Researcher: The binder covers a hydrophobic pocket and its rim of polar and charged loops on the FKBP-type PPIase domain of Helicobacter pylori trigger factor.

The target is: DDKLTIDFEGFIDNAPFEGGKAENFNLILGSKQMLEDFEKALLGMQAGEEKEFPLTFPSKYHAEHLAGKEAFFKVKLHQIQAREML

The starting antibody Fv is: VH: QVQLKQSGPGLVQPSQSLSITCTVSGFSLRNYDIHWVRQSPGKGLEWLGVIDVLGTTKYNTPFTSRLSINKDNSKSQVFFKMNSLQSNDTAIYYCARMVVMTPALIDYWGQGTLVTVSA VL: DILLTQSPVILSVSPGERVSFSCRASQSVEDFLHWYQQRTNGSPRLLIKYADVLEDGIPSRFSGSGSGTDFTLSINSVESEDIADYYCQQSDDKPYTFGAGTKLELK

Predicted starting complex, target first:
Amino acid sequence: DDKLTIDFEGFIDNAPFEGGKAENFNLILGSKQMLEDFEKALLGMQAGEEKEFPLTFPSKYHAEHLAGKEAFFKVKLHQIQAREML
Amino acid sequence: QVQLKQSGPGLVQPSQSLSITCTVSGFSLRNYDIHWVRQSPGKGLEWLGVIDVLGTTKYNTPFTSRLSINKDNSKSQVFFKMNSLQSNDTAIYYCARMVVMTPALIDYWGQGTLVTVSA
Amino acid sequence: DILLTQSPVILSVSPGERVSFSCRASQSVEDFLHWYQQRTNGSPRLLIKYADVLEDGIPSRFSGSGSGTDFTLSINSVESEDIADYYCQQSDDKPYTFGAGTKLELK
């Protein structure tokens, strides 16, 4: 449930692709705002940390130019915010 | 803040064209596809088509001959045009966004544009 | 095209009651089934994504369940602000399709 502020950039065949880059993106872990494997790769990261990880898009995917493609992402975690009281 | 703000005419004569501009803010058209959906009393909510982050379009089969969607990423605008309107095209037309980095999901909608085709 | 059948057409309940909305798909859509709320003169608002995931900012009294062809939206204690039309929508295959809606009204 933590809120993360991240930069990310995705690459296929060592080239950036449309839809794969954002800066200061706010992500709530477990909210399905990103593909599950993307969110899983962020588990355990600390503020200030950078990480690179592979991600394969599902073979049936609404973004046809990404379907089945093997990508890797570079992520920088800027900030972790605890869940607010309900 | 995510917003999709729609423009365009409210009253259209039969056989004329409809043009709606969807101006987005709080996100980039380089990261999100824009879908168009209309809502009418006779057919309810109907998916019309999409323009993706690459500018590629796909239209629902009944509309392929008369629907055109374009965009200008630098202006954060998507342009919807439908030709040859008839009375059964009277509806509220919506633009809506879809996230590229997650399985298909339409999460935010514009305010809608009521289009009335006179009889 | 994938047909989504919503039932009932109208739900009339008292405040505080639990209510359930049904959506049945003509073929499996896996978990690519989403629920939207539309208040009078408003745009659709995403409530539940991927059958059972609550969208951020939506009250916890809303929940979803189901997979494949049978889906349920529930409100565990209806409030007056919940008066609206509720639609299911599938994104498993284009063209994306919507149910005809269920109207929630208070007695």

Modeller: Every effect on binding here comes from a calculation on a modelled structure, with neither measured in an experiment. Numbering is sequential along each chain. Binder residues are marked heavy or light, and all others are the target's. Each variant is made from and compared with the reference, the best design so far.

Researcher: What does heavy V99I do in CDR-H3?

Modeller: It gives a predicted gain and becomes the reference. Valine's backbone hydrogen bond to target His62 gives way to isoleucine packing against Phe25, probably thanks to the longer hydrophobic side chain.

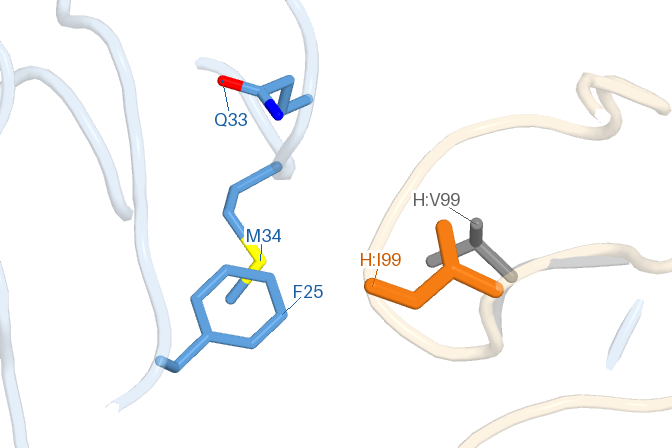
Heavy V99I, with the old side chain gray, the new one orange, and target Phe25, Gln33 and Met34 blue. These views use one predicted model apiece and draw its polar contacts as dashes; the text goes by what most predictions agree on, which may be fewer bonds.

Researcher: And heavy P103I, in the same loop?

Modeller: The predicted loss is large. Isoleucine keeps proline's contact with target Leu35 and adds Gln33 and Met34, but heavy Met101 loses its backbone hydrogen bond to Leu35. Proline's rigid ring may hold the loop in shape.

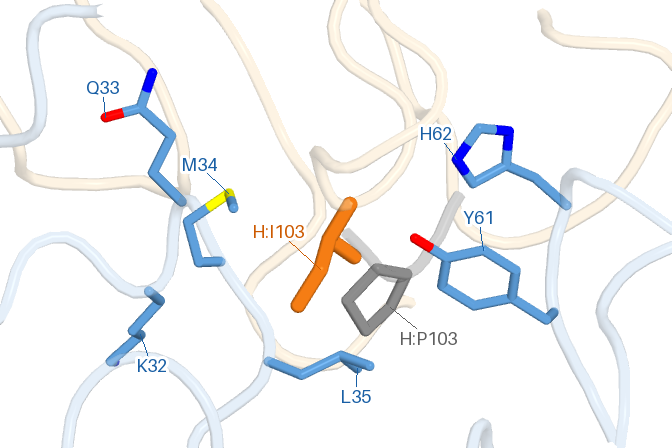
Heavy P103I beside target Gln33, Met34 and Leu35.

Researcher: What about heavy M101K with the framework mutation light K49Q?

Modeller: The calculation strongly disfavors the pair. In the reference, heavy Met101 sits among target Met34, Phe38, Phe57 and Phe73, and light Lys49 hydrogen-bonds to Ser31's backbone. Neither replacement can be placed reliably, so a penalty for burying charge is only a guess.

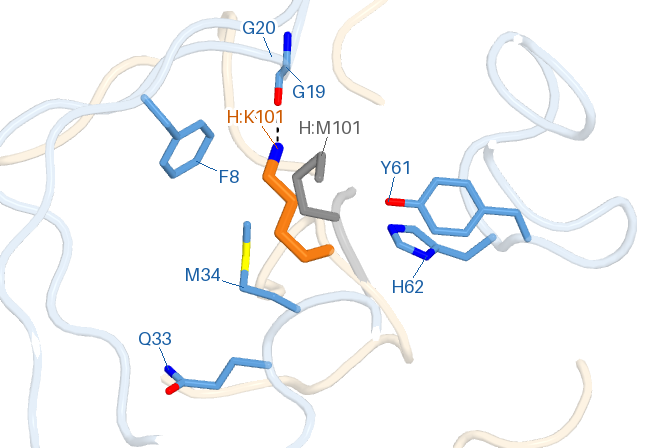
Heavy M101K with target Phe8, Met34 and Tyr61.

Researcher: Heavy R30L in CDR-H1, together with heavy V100W?

Modeller: The predicted effect is strongly negative. Leucine loses arginine's backbone hydrogen bond to target Gly19. Tryptophan extends valine's contacts to Phe17, Phe57 and Leu66, but heavy Thr102 loses hydrogen bonds to Lys32 and Tyr61. Either mutation could be responsible.

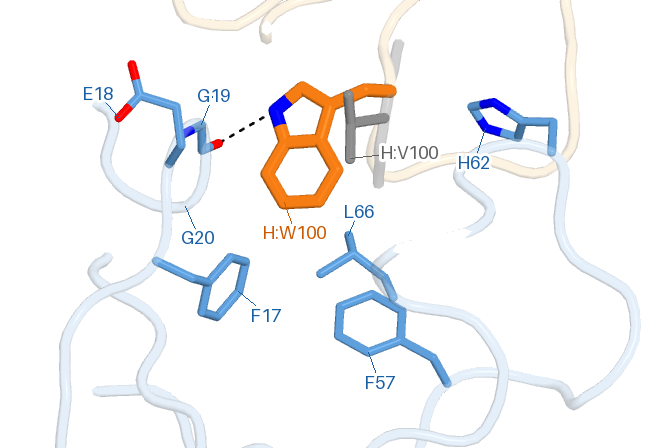
Heavy V100W among target Phe17, Gly19, Phe57 and Leu66.

Researcher: How does light D92E fare in CDR-L3?

Modeller: The prediction is essentially unchanged, so the reference stays. Both acids form a salt bridge and a backbone hydrogen bond with target Lys60, whose flexible side chain seems to accommodate either length.

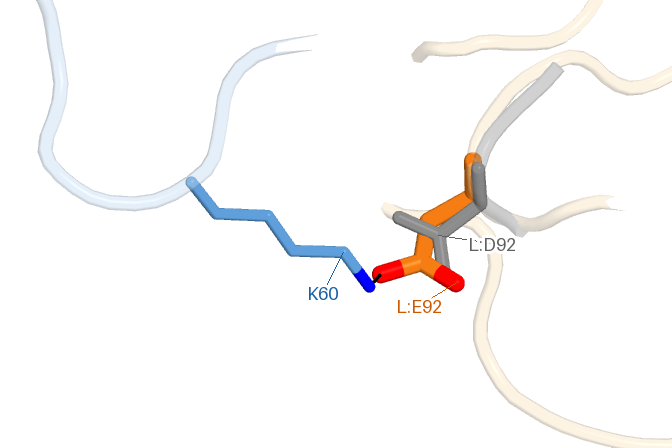
Light D92E beside target Lys60.

Researcher: What happens with heavy P103V?

Modeller: It brings a large predicted loss. Valine trades proline's packing against target Leu35 for a backbone hydrogen bond to Gln33. As with isoleucine, the bond between heavy Met101 and Leu35 disappears, supporting a structural role for proline.

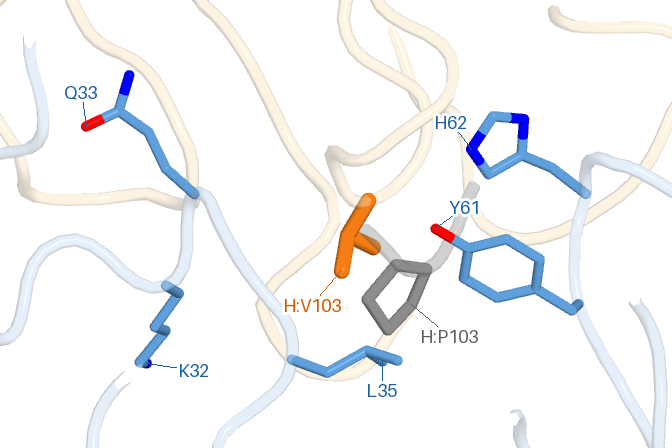
Heavy P103V near target Gln33, Leu35 and Tyr61.

Researcher: And heavy V53D, in CDR-H2?

Modeller: It is strongly disfavored by the calculation. Aspartate hydrogen-bonds to target His65 but gives up valine's packing against Glu18. Placing an acid near that glutamate may add repulsion.

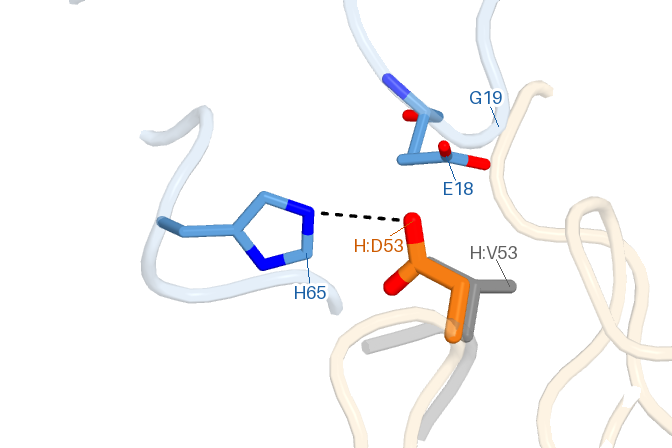
Heavy V53D with target Glu18, Gly19 and His65.

Researcher: What about heavy M101V plus heavy A104Y?

Modeller: Together they produce a large predicted loss. Valine reaches target Phe8 but loses methionine's contacts with Phe38, Phe57 and Leu35. Tyrosine keeps alanine's His62 contact and adds hydrogen bonds to the Lys60 and His62 backbones. An underfilled pocket is plausible, though the tyrosine's bulk could also matter.

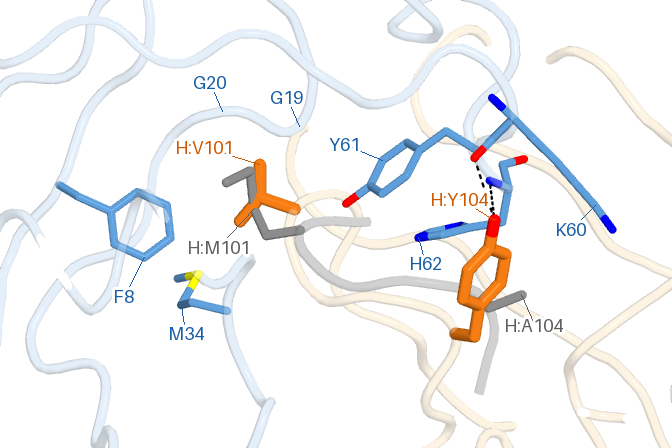
Heavy M101V and A104Y with target Phe8, Met34, Lys60 and His62.

Researcher: Heavy I99T with heavy M101Y?

Modeller: The predicted effect is negative. Threonine exchanges the packing against target Phe25 for a backbone hydrogen bond to His62. Tyrosine keeps Met34 but meets Phe8 and Gly19 in place of Phe38, Phe57 and Phe73. Lost hydrophobic contact at either position could explain it.

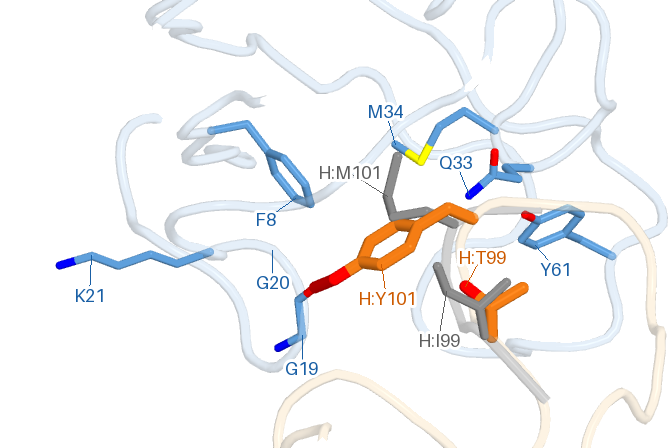
Heavy I99T and M101Y near target Phe8, Gly19 and Met34.

Researcher: Suppose heavy M101V comes with light V53E, in CDR-L2?

Modeller: That is a predicted loss. Heavy Val101 touches target Phe8, Phe38 and Phe73 but loses Met34, Phe57 and the Leu35 bond. Light Glu53 stays against Lys32 and hydrogen-bonds to its backbone, while light Lys49 releases Ser31. The two effects cannot be separated.

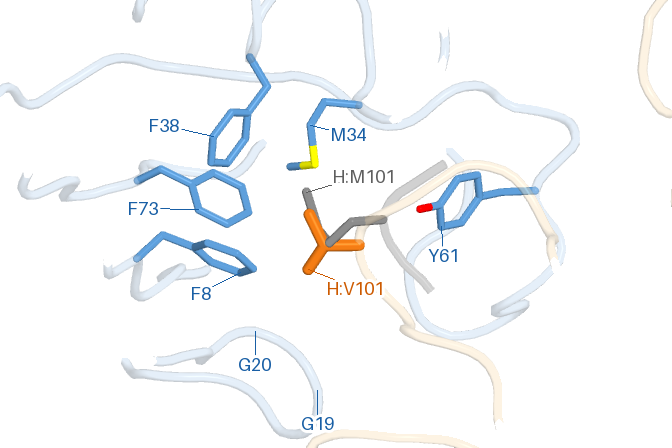
Heavy M101V among target Phe8, Met34, Phe38 and Phe73.

Researcher: What does heavy M98I do in CDR-H3?

Modeller: It is about neutral in the calculation and is not kept. Methionine rests against target His62, whereas isoleucine only grazes it, suggesting that this contact contributes little.

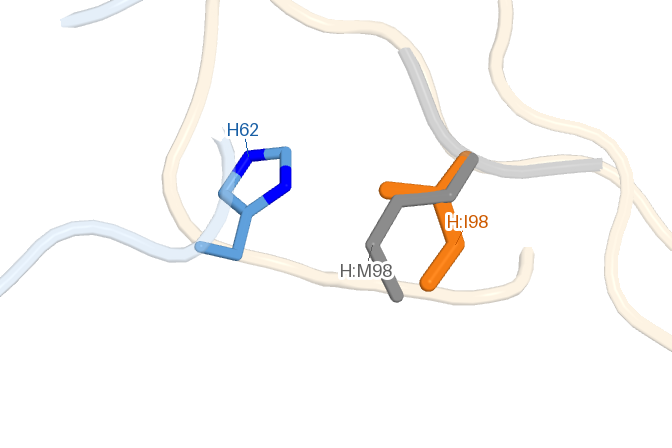
Heavy M98I beside target His62.

Researcher: And heavy V53S with heavy M101F?

Modeller: The predicted effect is strongly negative. Serine retains little of valine's contact with target Glu18. Phenylalanine spreads across the pocket, adding Phe8 and Phe17, but loses Phe38 and the Leu35 bond. The ring may fit less well than flexible methionine, or the serine may account for the loss.

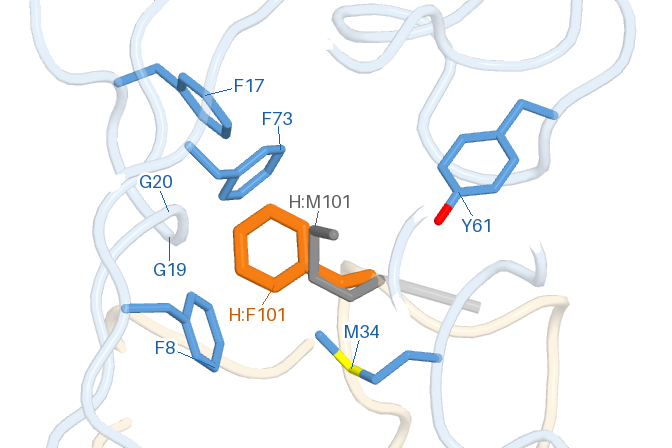
Heavy M101F among target Phe8, Phe17, Met34 and Phe73.

Researcher: How about heavy V53Q with light K94Y, in CDR-L3?

Modeller: This variant is heavily disfavored by the calculation. Glutamine keeps the packing against target Glu18 and adds hydrogen bonds to its backbone and to His65. Light position 94 only brushes His62 with either residue. Heavy Thr102 loses its Lys32 and Met34 contacts, but the contacts do not clearly explain so large a drop.

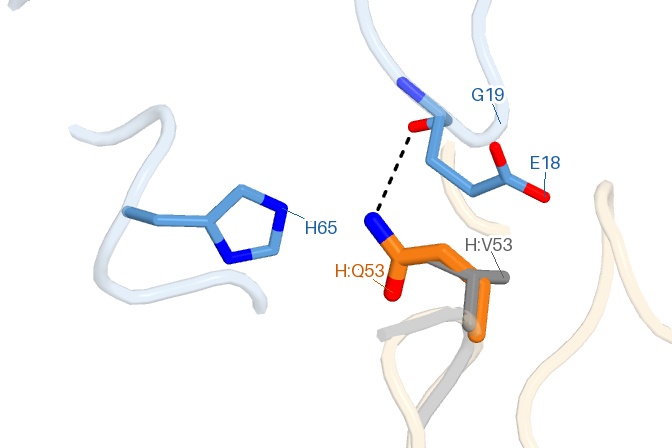
Heavy V53Q with target Glu18, Gly19 and His65.

Researcher: What about light D92L?

Modeller: Predicted binding hardly moves, and the reference stands. Leucine gives up the salt bridge and hydrogen bond to target Lys60, but neighboring light Asp93 pairs with that lysine, which probably compensates.

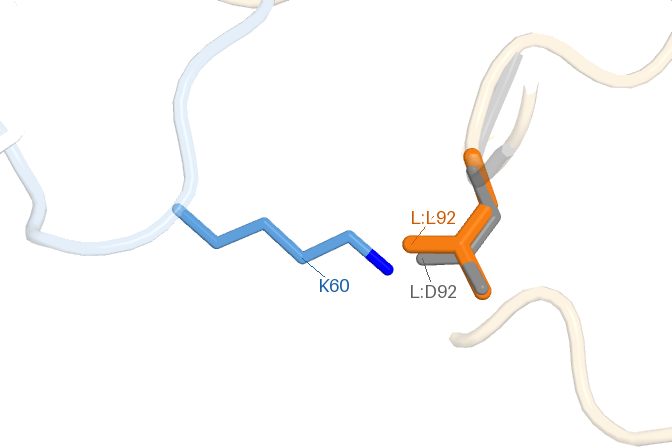
Light D92L beside target Lys60.

Researcher: Heavy I99F together with light D92E?

Modeller: The pair is favored by the calculation and becomes the reference. Phenylalanine keeps target Phe25 and adds Met34, while glutamate retains the Lys60 salt bridge. Nearby, heavy Thr102 shifts from Lys32 and Met34 to Gln33. Since light D92E alone is neutral, the gain probably comes from the ring covering more hydrophobic surface.

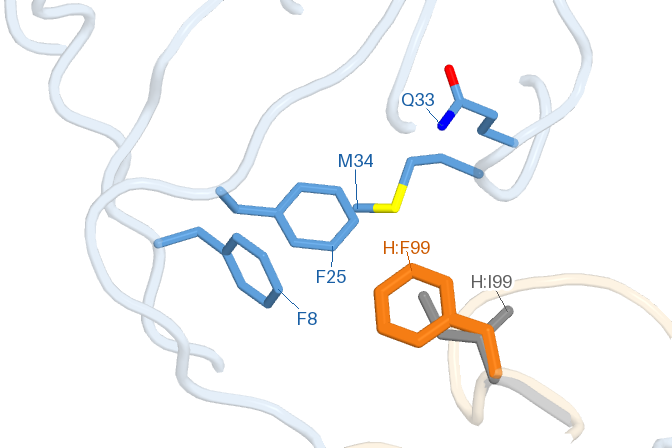
Heavy I99F with target Phe8, Phe25, Gln33 and Met34.

Researcher: And light Y50R, in CDR-L2?

Modeller: It gives a predicted loss. Both side chains lie against target Lys32, but arginine brings a positive charge close to the lysine's. Repulsion likely outweighs a new salt bridge between light Asp31 and Lys32.

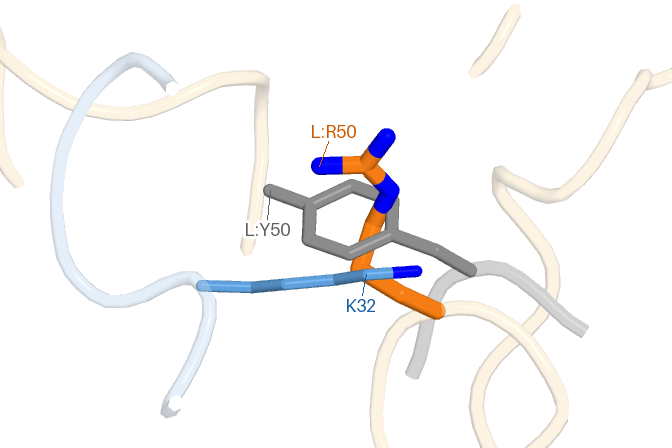
Light Y50R beside target Lys32.

Researcher: Which design comes out best overall?

Modeller: The one carrying heavy V99F and light D92E, a large predicted gain over the start, with a confidently modelled interface.

Its sequence is: VH: QVQLKQSGPGLVQPSQSLSITCTVSGFSLRNYDIHWVRQSPGKGLEWLGVIDVLGTTKYNTPFTSRLSINKDNSKSQVFFKMNSLQSNDTAIYYCARMFVMTPALIDYWGQGTLVTVSA VL: DILLTQSPVILSVSPGERVSFSCRASQSVEDFLHWYQQRTNGSPRLLIKYADVLEDGIPSRFSGSGSGTDFTLSINSVESEDIADYYCQQSEDKPYTFGAGTKLELK

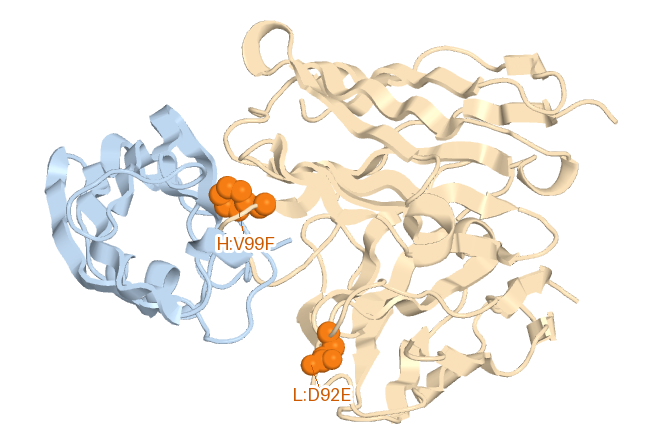
The final complex, with the target pale blue, the binder pale orange, and heavy Phe99 and light Glu92 as orange spheres.

Researcher: So what does this target want from a binder?

Modeller: The predictions favor a hydrophobic CDR-H3 seated in the pocket. Heavy Phe99 covers target Phe25 and Met34, heavy Met101 reaches Phe38, Phe57 and Phe73, and heavy Pro103 appears to preserve the loop's backbone bond to Leu35. Every variant replacing that methionine fares worse, although each carries a second mutation.

At the rim, they favor small, nonpolar heavy Val53 against target Glu18 and uncharged light Tyr50 against Lys32. Heavy position 98 tolerates isoleucine, and light position 92 accepts an acid or leucine, perhaps because its neighbor can pair with Lys60.

They argue against replacing the proline, polar residues at heavy position 53, and like charges beside target Glu18 or Lys32. Extra contacts alone are a poor guide, since several variants add them and still lose predicted binding.